Shaping a minibinder against a MarR-type protein

The target is an HTH marR-type domain-containing protein from Alphaproteobacteria, possibly a single domain of the full protein.

Target sequence: MEIVALWQKHAALQYSFASYAARRMKLGLTEIACLEQIQVRGPLTPKEIGQHLNLRSGSVTALIDRLEFKGFVERTRRRDDRRSLRVGLTENAFVAAENDMIPLARTLSQIAGSKSTREREVIETFLSQVNDQLQARCVGKKRSGK

The starting binder, 72 residues long: DDDDDDDDDERLERLRGQLWVLAAEAQDHLAEKNGKGGKPTEEDKKKVRRLMYKIYNADLEEAIKLFNEFMQ

Here is the predicted structure of the unmutated complex.
């Protein structure tokens, strides 16, 4: 089916774009993947980062240290204790990404805007269903079986 | 039932997935205000980066309020 083939090509191109962005930011692929997870999901604990990236705890700590040293992430500790430590994006992370991410988002919005309301609904439903399937396979059961 | 907490988390994740779209819209909004057909200035881009950082760190209600107030 042509849609499935296009989806696989899309996944390959997303990886290529991440590599391109990583080079411009002087980051490794694991570092850019970490930033993408923290951006989409919001601030995450080191445990959550390891889970999403399939990394051991020692590797996660080293990754966070490198990103913090480069100025892309910050550790925010809750007042009560260190167990509430979360890793989130700095404002500098948005500076570094704006040259690549904003123009792409503008173009994608223009493409989406060229579609009818009905066409957008079909596309959104398809993408939502695929995302749910990928998430279920990567991070386990959803909270609700609805 | 606690649908509210889970629903807000999913909505916030969806909002963060749109963050670069919101940034593009905010830049275009400021560029339009600057003049007829102008591009965003470096100061405009700085304002948008600060807005995105605030939205990123906000809960759902605050994030929506921040963007709506910025876009008037």
């Amino acid at each position: 089916m042509e849609i499935v083939a296009l989806w696989q090509k899309h996944a390959a191109l997303q990886y290529s774009f991440a590599s391109y962005a990583a080079r411009r930011m002087k980051l490794g692929l694991t570092e850019i993947a970490c930033l993408e997870q923290i951006q989409v999901r919001g601030p995450l604990t080191p445990k959550e980062i390891g889970q999403h990236l399939n990394l051991r705890s020692g590797s996660v700590t080293a990754l966070i240290d490198r990103l913090e040293f480069k100025g892309f992430v910050e550790r925010t500790r809750r007042r009560d204790d260190r167990r509430s430590l979360r890793v989130g994006l700095t404002e500098n992370a948005f500076v570094a990404a704006e040259n690549d991410m904003i123009p792409l988002a503008r173009t994608l919005s223009q493409i989406a805007g060229s579609k009818s309301t009905r066409e957008r609904e079909v596309i959104e439903t398809f993408l939502s269903q695929v995302n749910d399937q990928l998430q279920a396979r990567c991070v386990g059961k959803k909270r609700s079986g609805k | 039932d606690d649908d509210d907490d889970d629903d807000d988390d999913e909505r916030l994740e969806r909002l963060r997935g749109q963050l670069w779209v919101l940034a593009a819209e905010a830049q275009d909004h400021l560029a339009e205000k600057n003049g007829k057909g102008g591009k965003p200035t470096e100061e405009d881009k700085k304002k948008v980066r600060r807005l995105m950082y605030k939205i990123y760190n906000a809960d759902l209600e605050e994030a929506i309020k921040l963007f709506n107030e910025f876009m008037q």

The site combines helical target residues, including I38 to R41, F94, E98, I102 and R106, with strand residues E74, G88 and L89 and loop residues G42, P43 and T90. The binder meets it with two helices. All structures and outcomes here are model predictions, untested by experiment. Every replacement is made in the binder, and each variant is compared with the reference, the best design so far.

What does L19V+A23K do in the first helix, where L19 rests on the target's F94 and A23 on its I102? The pair is predicted to impair binding. V19 touches target Q39 and F94, while K23 keeps I102, hydrogen-bonds to the F94 backbone and forms a salt bridge with E98. However, the binder's W20 loses F94 and I102. That lost packing may outweigh the new polar contacts, though neither replacement can be blamed alone.

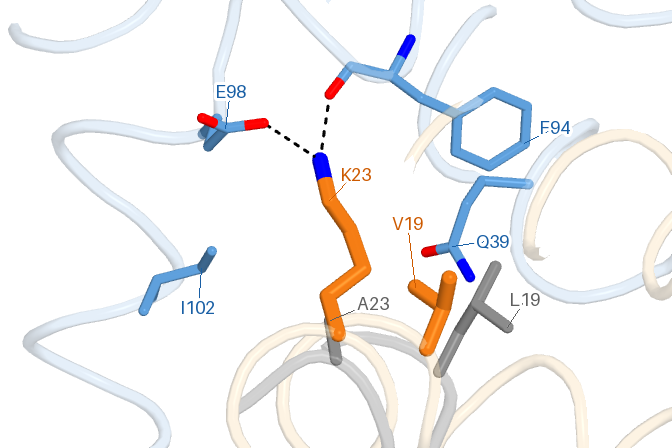
L19V+A23K near target Q39, F94, E98 and I102, with old side chains gray, new ones orange and target residues blue. These views use one predicted model apiece and draw its polar contacts as dashes; the text goes by what most predictions agree on, which may be fewer bonds.

How does D6N+L19R fare, given that D6 has no lasting target contact and L19 lies against target F94? It ranks far worse. N6 makes no lasting contact either. R19 keeps F94 and hydrogen-bonds to the target's Q39 backbone, but the binder's R16 loses its hydrogen bond to Q39 and M52 loses F94. Arginine is the likelier culprit, perhaps because a long, charged side chain disturbs its neighbors at this aromatic contact.

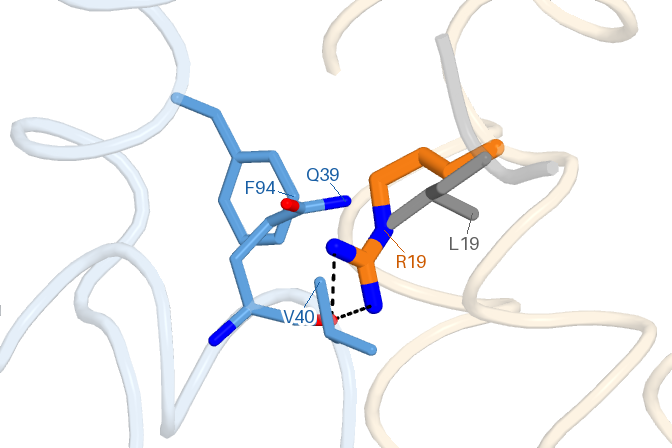
L19R beside target Q39, V40 and F94.

What about L19K+Y56W? Besides L19 on target F94, this involves Y56 in the second helix, which hydrogen-bonds to the backbone of target I38 and L89 and lies among Q39, G42, P43, G88 and F94. The result is computed to be strongly unfavorable. K19 hydrogen-bonds to Q39, and the binder's R16 again loses that bond. W56 retains most of the packing but, lacking tyrosine's hydroxyl, loses the backbone hydrogen bonds. Either replacement could be costly.

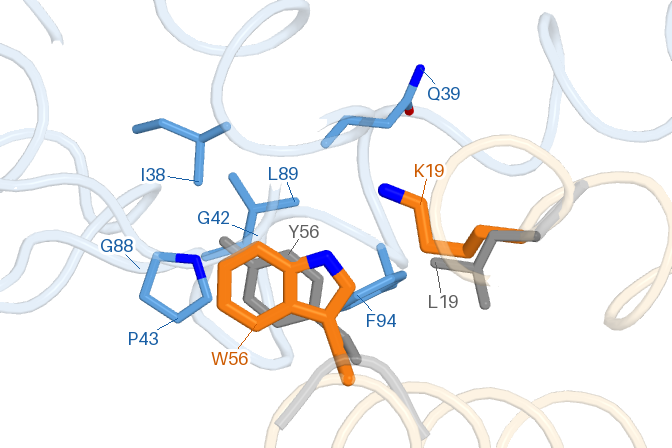
L19K+Y56W among target I38, Q39, G42, P43, L89 and F94.

Where does L19D+N57H land, with L19 starting on target F94 and N57 only grazing target P43? It ranks worse than the reference. H57 gains hydrogen bonds to target E74 and the L89 backbone, while D19 bonds to Q39 and leaves F94. A short, charged side chain is a poor partner for a phenyl ring, which may cancel any benefit from the histidine.

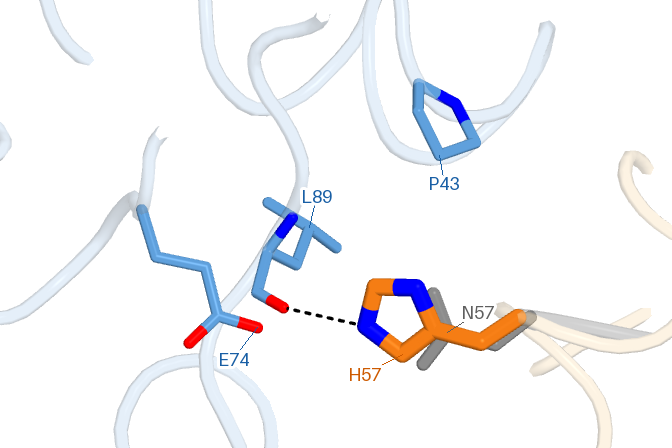
N57H near target P43, E74 and L89.

And E13K+L19Y, where E13 forms a salt bridge with the target's R41 and L19 contacts its F94? Predicted binding is essentially unchanged. K13 gives up the bridge and just brushes target V40. Y19 stays on F94, although the binder's M52 and Y56 lose some packing. This suggests that the bridge is dispensable and that a large, uncharged side chain can serve at position 19.

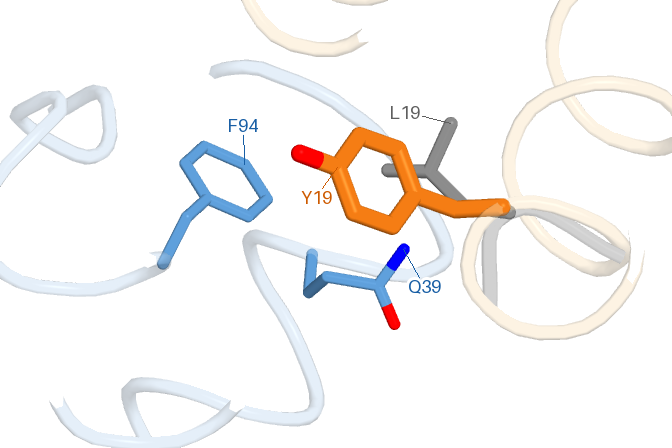
L19Y beside target Q39 and F94.

What follows from R16E+L19A? R16 lies against target V40 and G42 and hydrogen-bonds with Q39 and the R41 backbone, while L19 sits on F94. This variant is predicted to impair binding. E16 hardly reaches V40, and the binder's E13 loses its salt bridge. A19 still touches F94, and the binder's backbone makes new hydrogen bonds with target Q39 and V40. The helix seems to settle differently, without making up for the lost arginine and leucine.

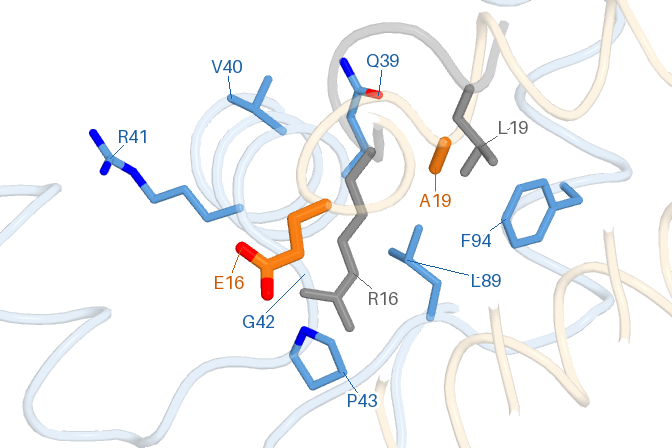
R16E+L19A near target Q39 to P43, L89 and F94.

What happens with W20P, when W20 spreads across the target's F94, A97, M101 and I102? The ranking hardly moves. P20 touches only M101, while the binder's K45 picks up target E98 and R49 picks up F94. Proline removes a large nonpolar surface and usually strains a helix, so the tolerance is surprising. The added contacts may compensate, but the reference keeps its tryptophan.

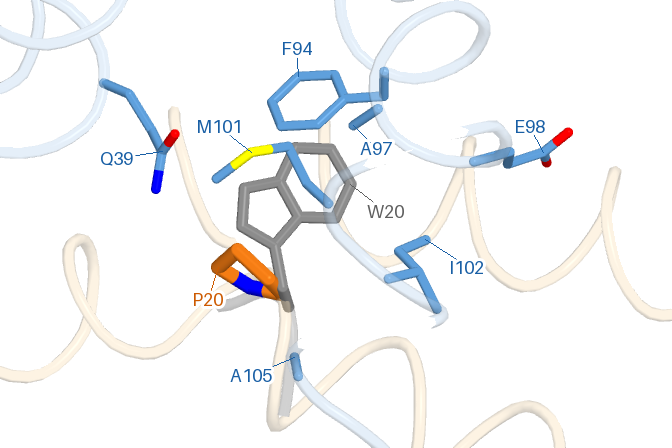
W20P facing target F94, A97, M101 and I102.

How does A24P+Y56F compare? A24 touches target R106, and Y56 hydrogen-bonds to the backbone of target I38 and L89. The combination is computed to be unfavorable. P24 adds contact with I102, while the binder's W20 loses F94 and I102. F56 keeps most of the ring's packing but cannot make the hydrogen bonds. Both the proline and the missing hydroxyl are plausible causes.

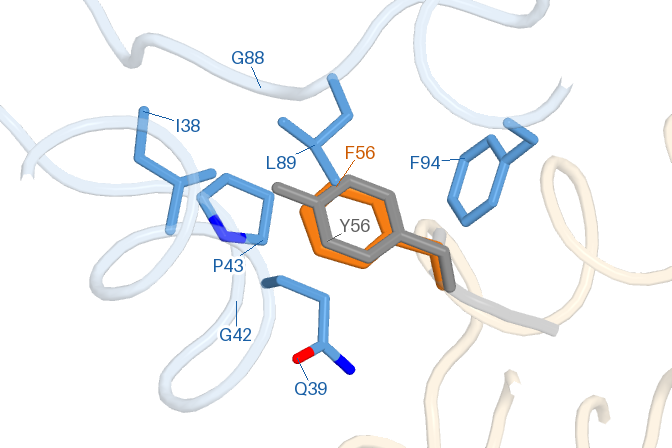
Y56F, from A24P+Y56F, among target I38, G42, P43, L89 and F94.

Is the answer different for A24I+Y56F, starting from the same A24 on target R106 and the same hydrogen-bonded Y56? It also ranks worse. I24 touches target A105 and R106, and this time W20 keeps its contacts, but F56 again lacks the backbone bonds. The shared loss points to the hydroxyl, which probably satisfies backbone groups that the ring covers. Still, position 24 changes in both variants and could contribute.

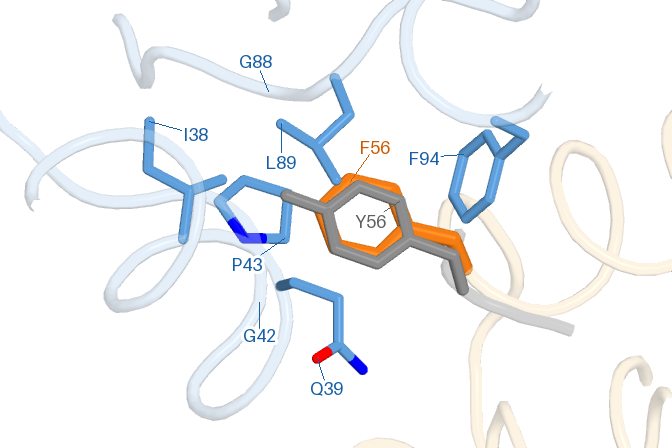
Y56F, from A24I+Y56F, among target I38, G42, P43, L89 and F94.

What of V21K+Y53H? V21 skims target A105 and S109, while Y53 hydrogen-bonds to target E74 and rests on T90, E91 and F94. The effect is computed to be about neutral. K21 remains peripheral. H53 preserves the packing and hydrogen-bonds to the L89 backbone instead of E74, so another polar ring appears able to fill this place.

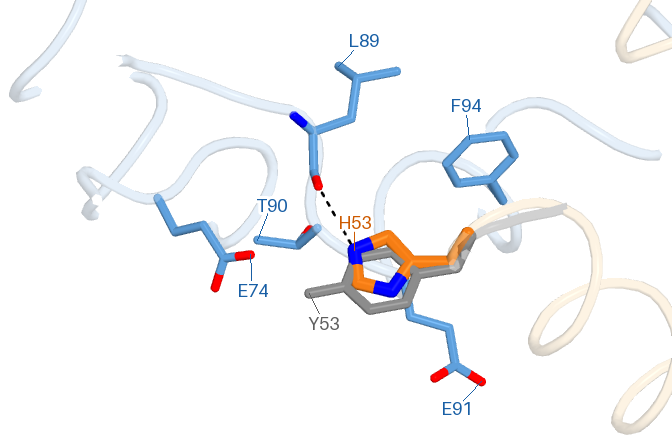
Y53H near target E74, L89, T90, E91 and F94.

How does the design respond to E13M+V21A, with E13 paired to target R41 and V21 at the fringe of target A105 and S109? It ranks level with the reference. M13 trades the salt bridge for packing on V40 and R41, and A21 stays marginal. Neither position seems particular about its side chain.

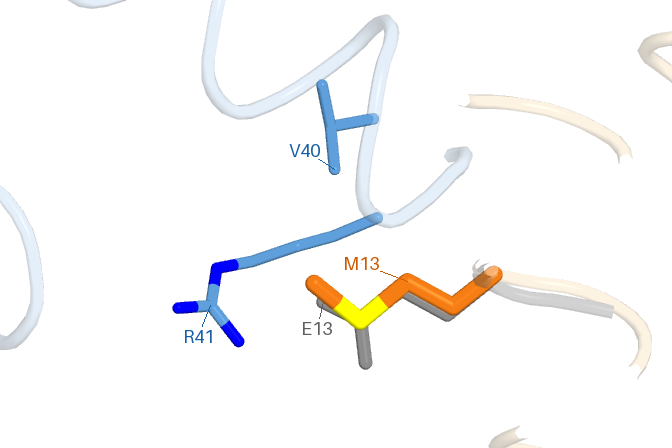
E13M beside target V40 and R41.

What does G17A do at a glycine with no persistent target contact? It is predicted to make little difference. A17 lightly touches target Q39 and V40, and the binder's W20 gains a hydrogen bond to Q39. Alanine generally suits helices better than glycine, but no advantage shows here, and the starting design remains the reference.

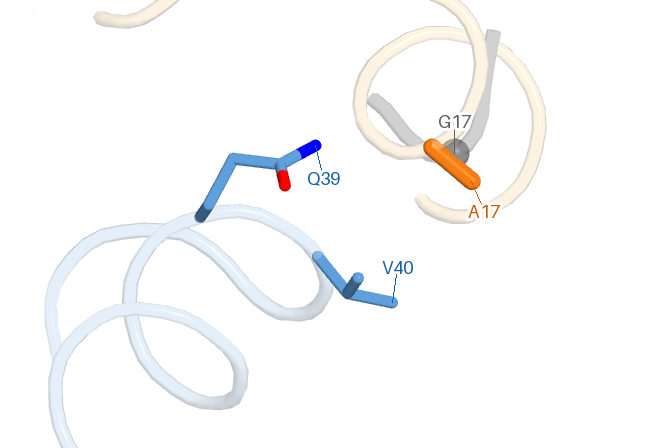
G17A near target Q39 and V40.

How does W20P+A23Q turn out, given W20 on target F94, A97, M101 and I102, and A23 on I102? It is predicted to improve binding and becomes the reference. P20 again touches only M101. Q23 keeps I102 and adds a hydrogen bond to the F94 backbone. Since W20P alone is neutral, glutamine probably supplies the gain, though it may need the room that proline leaves. K23 makes a similar bond in a variant that ranks worse, so the bond alone guarantees nothing.

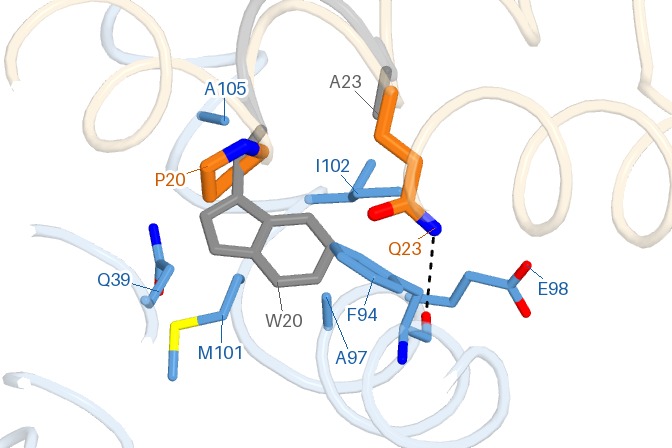
W20P+A23Q facing target F94, E98, M101 and I102.

Does G17A behave differently in this reference, where G17 grazes target Q39? The ranking again stays about the same. A17 now rests against target V40, but a methyl group there apparently adds too little, and the glycine is kept.

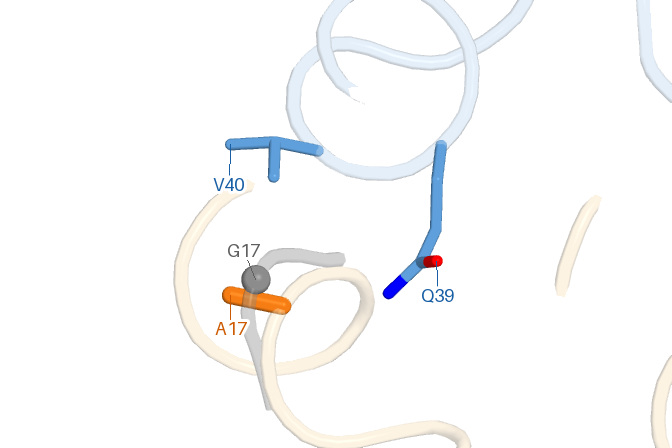
G17A beside target Q39 and V40, in the W20P+A23Q background.

What is the effect of R49A, where R49 lies against target F94, V95 and E98 and forms a salt bridge with E98? This variant ranks better and becomes the reference. A49 retains F94 and V95, while the binder's Q23 gains a hydrogen bond to E98 and P20 reaches target Q39. Removing the long side chain may free E98 for the glutamine and ease the fit. An exposed salt bridge can be worth little, since both charges already interact well with water.

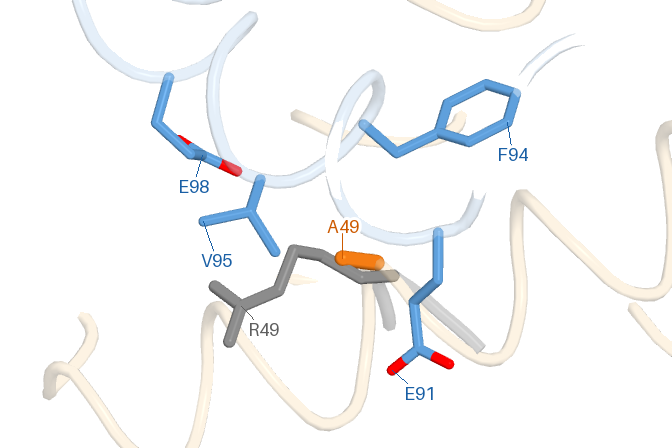
R49A near target E91, F94, V95 and E98.

What comes of D1S+K36P, at loop positions that have no steady contact with the target? Binding is computed to be much the same. Neither new residue engages the target, which probably explains the indifference, and neither is kept.

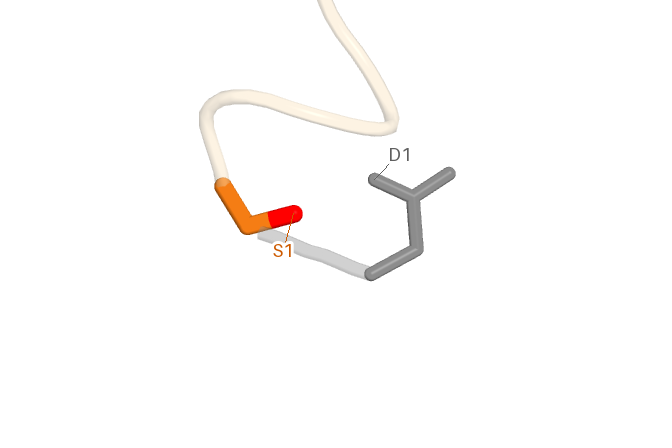
D1S, with the old binder laid onto the new pose and no target residue close enough to draw.

The best design overall carries W20P+A23Q+R49A. It ranks better than the start, and its interface is predicted with confidence.

Final sequence: DDDDDDDDDERLERLRGQLPVLQAEAQDHLAEKNGKGGKPTEEDKKKVARLMYKIYNADLEEAIKLFNEFMQ

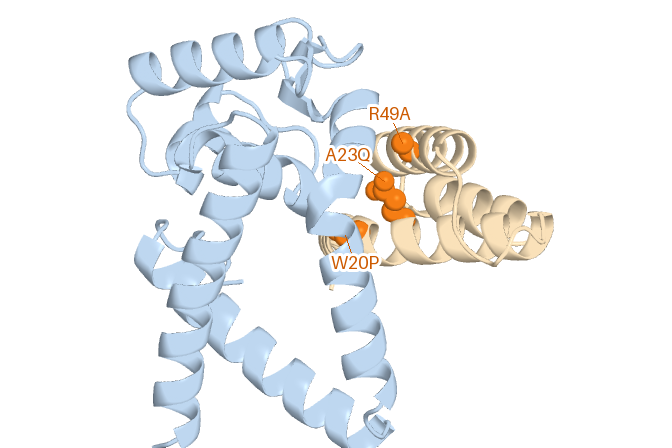
The final complex, with the target pale blue, the binder pale orange and side chains that differ from the start as orange spheres.

What does this target want from a binder? The predictions favor nonpolar cover for its F94, supplied by binder L19, A49, M52, Y53 and Y56. They favor a tyrosine at position 56, able to bond to the backbone of target I38 and L89, and keeping R16 against target Q39 to G42. Position 19 appears to need a sizable uncharged side chain, leucine or tyrosine, and position 53 a polar ring, although all these positions are tested only in paired replacements.

Near the target's E98, the predictions favor glutamine at binder position 23, alongside proline at 20, and a small side chain at 49. Binder Q27 and D28 provide polar partners for target R106 but are never varied. Positions 13, 17 and 21 look permissive. The changes to avoid are a charge or a smaller side chain at 19, an acid at 16 and loss of the hydroxyl at 56. Salt bridges deserve no automatic credit, since giving up the one at 49 is predicted to improve binding.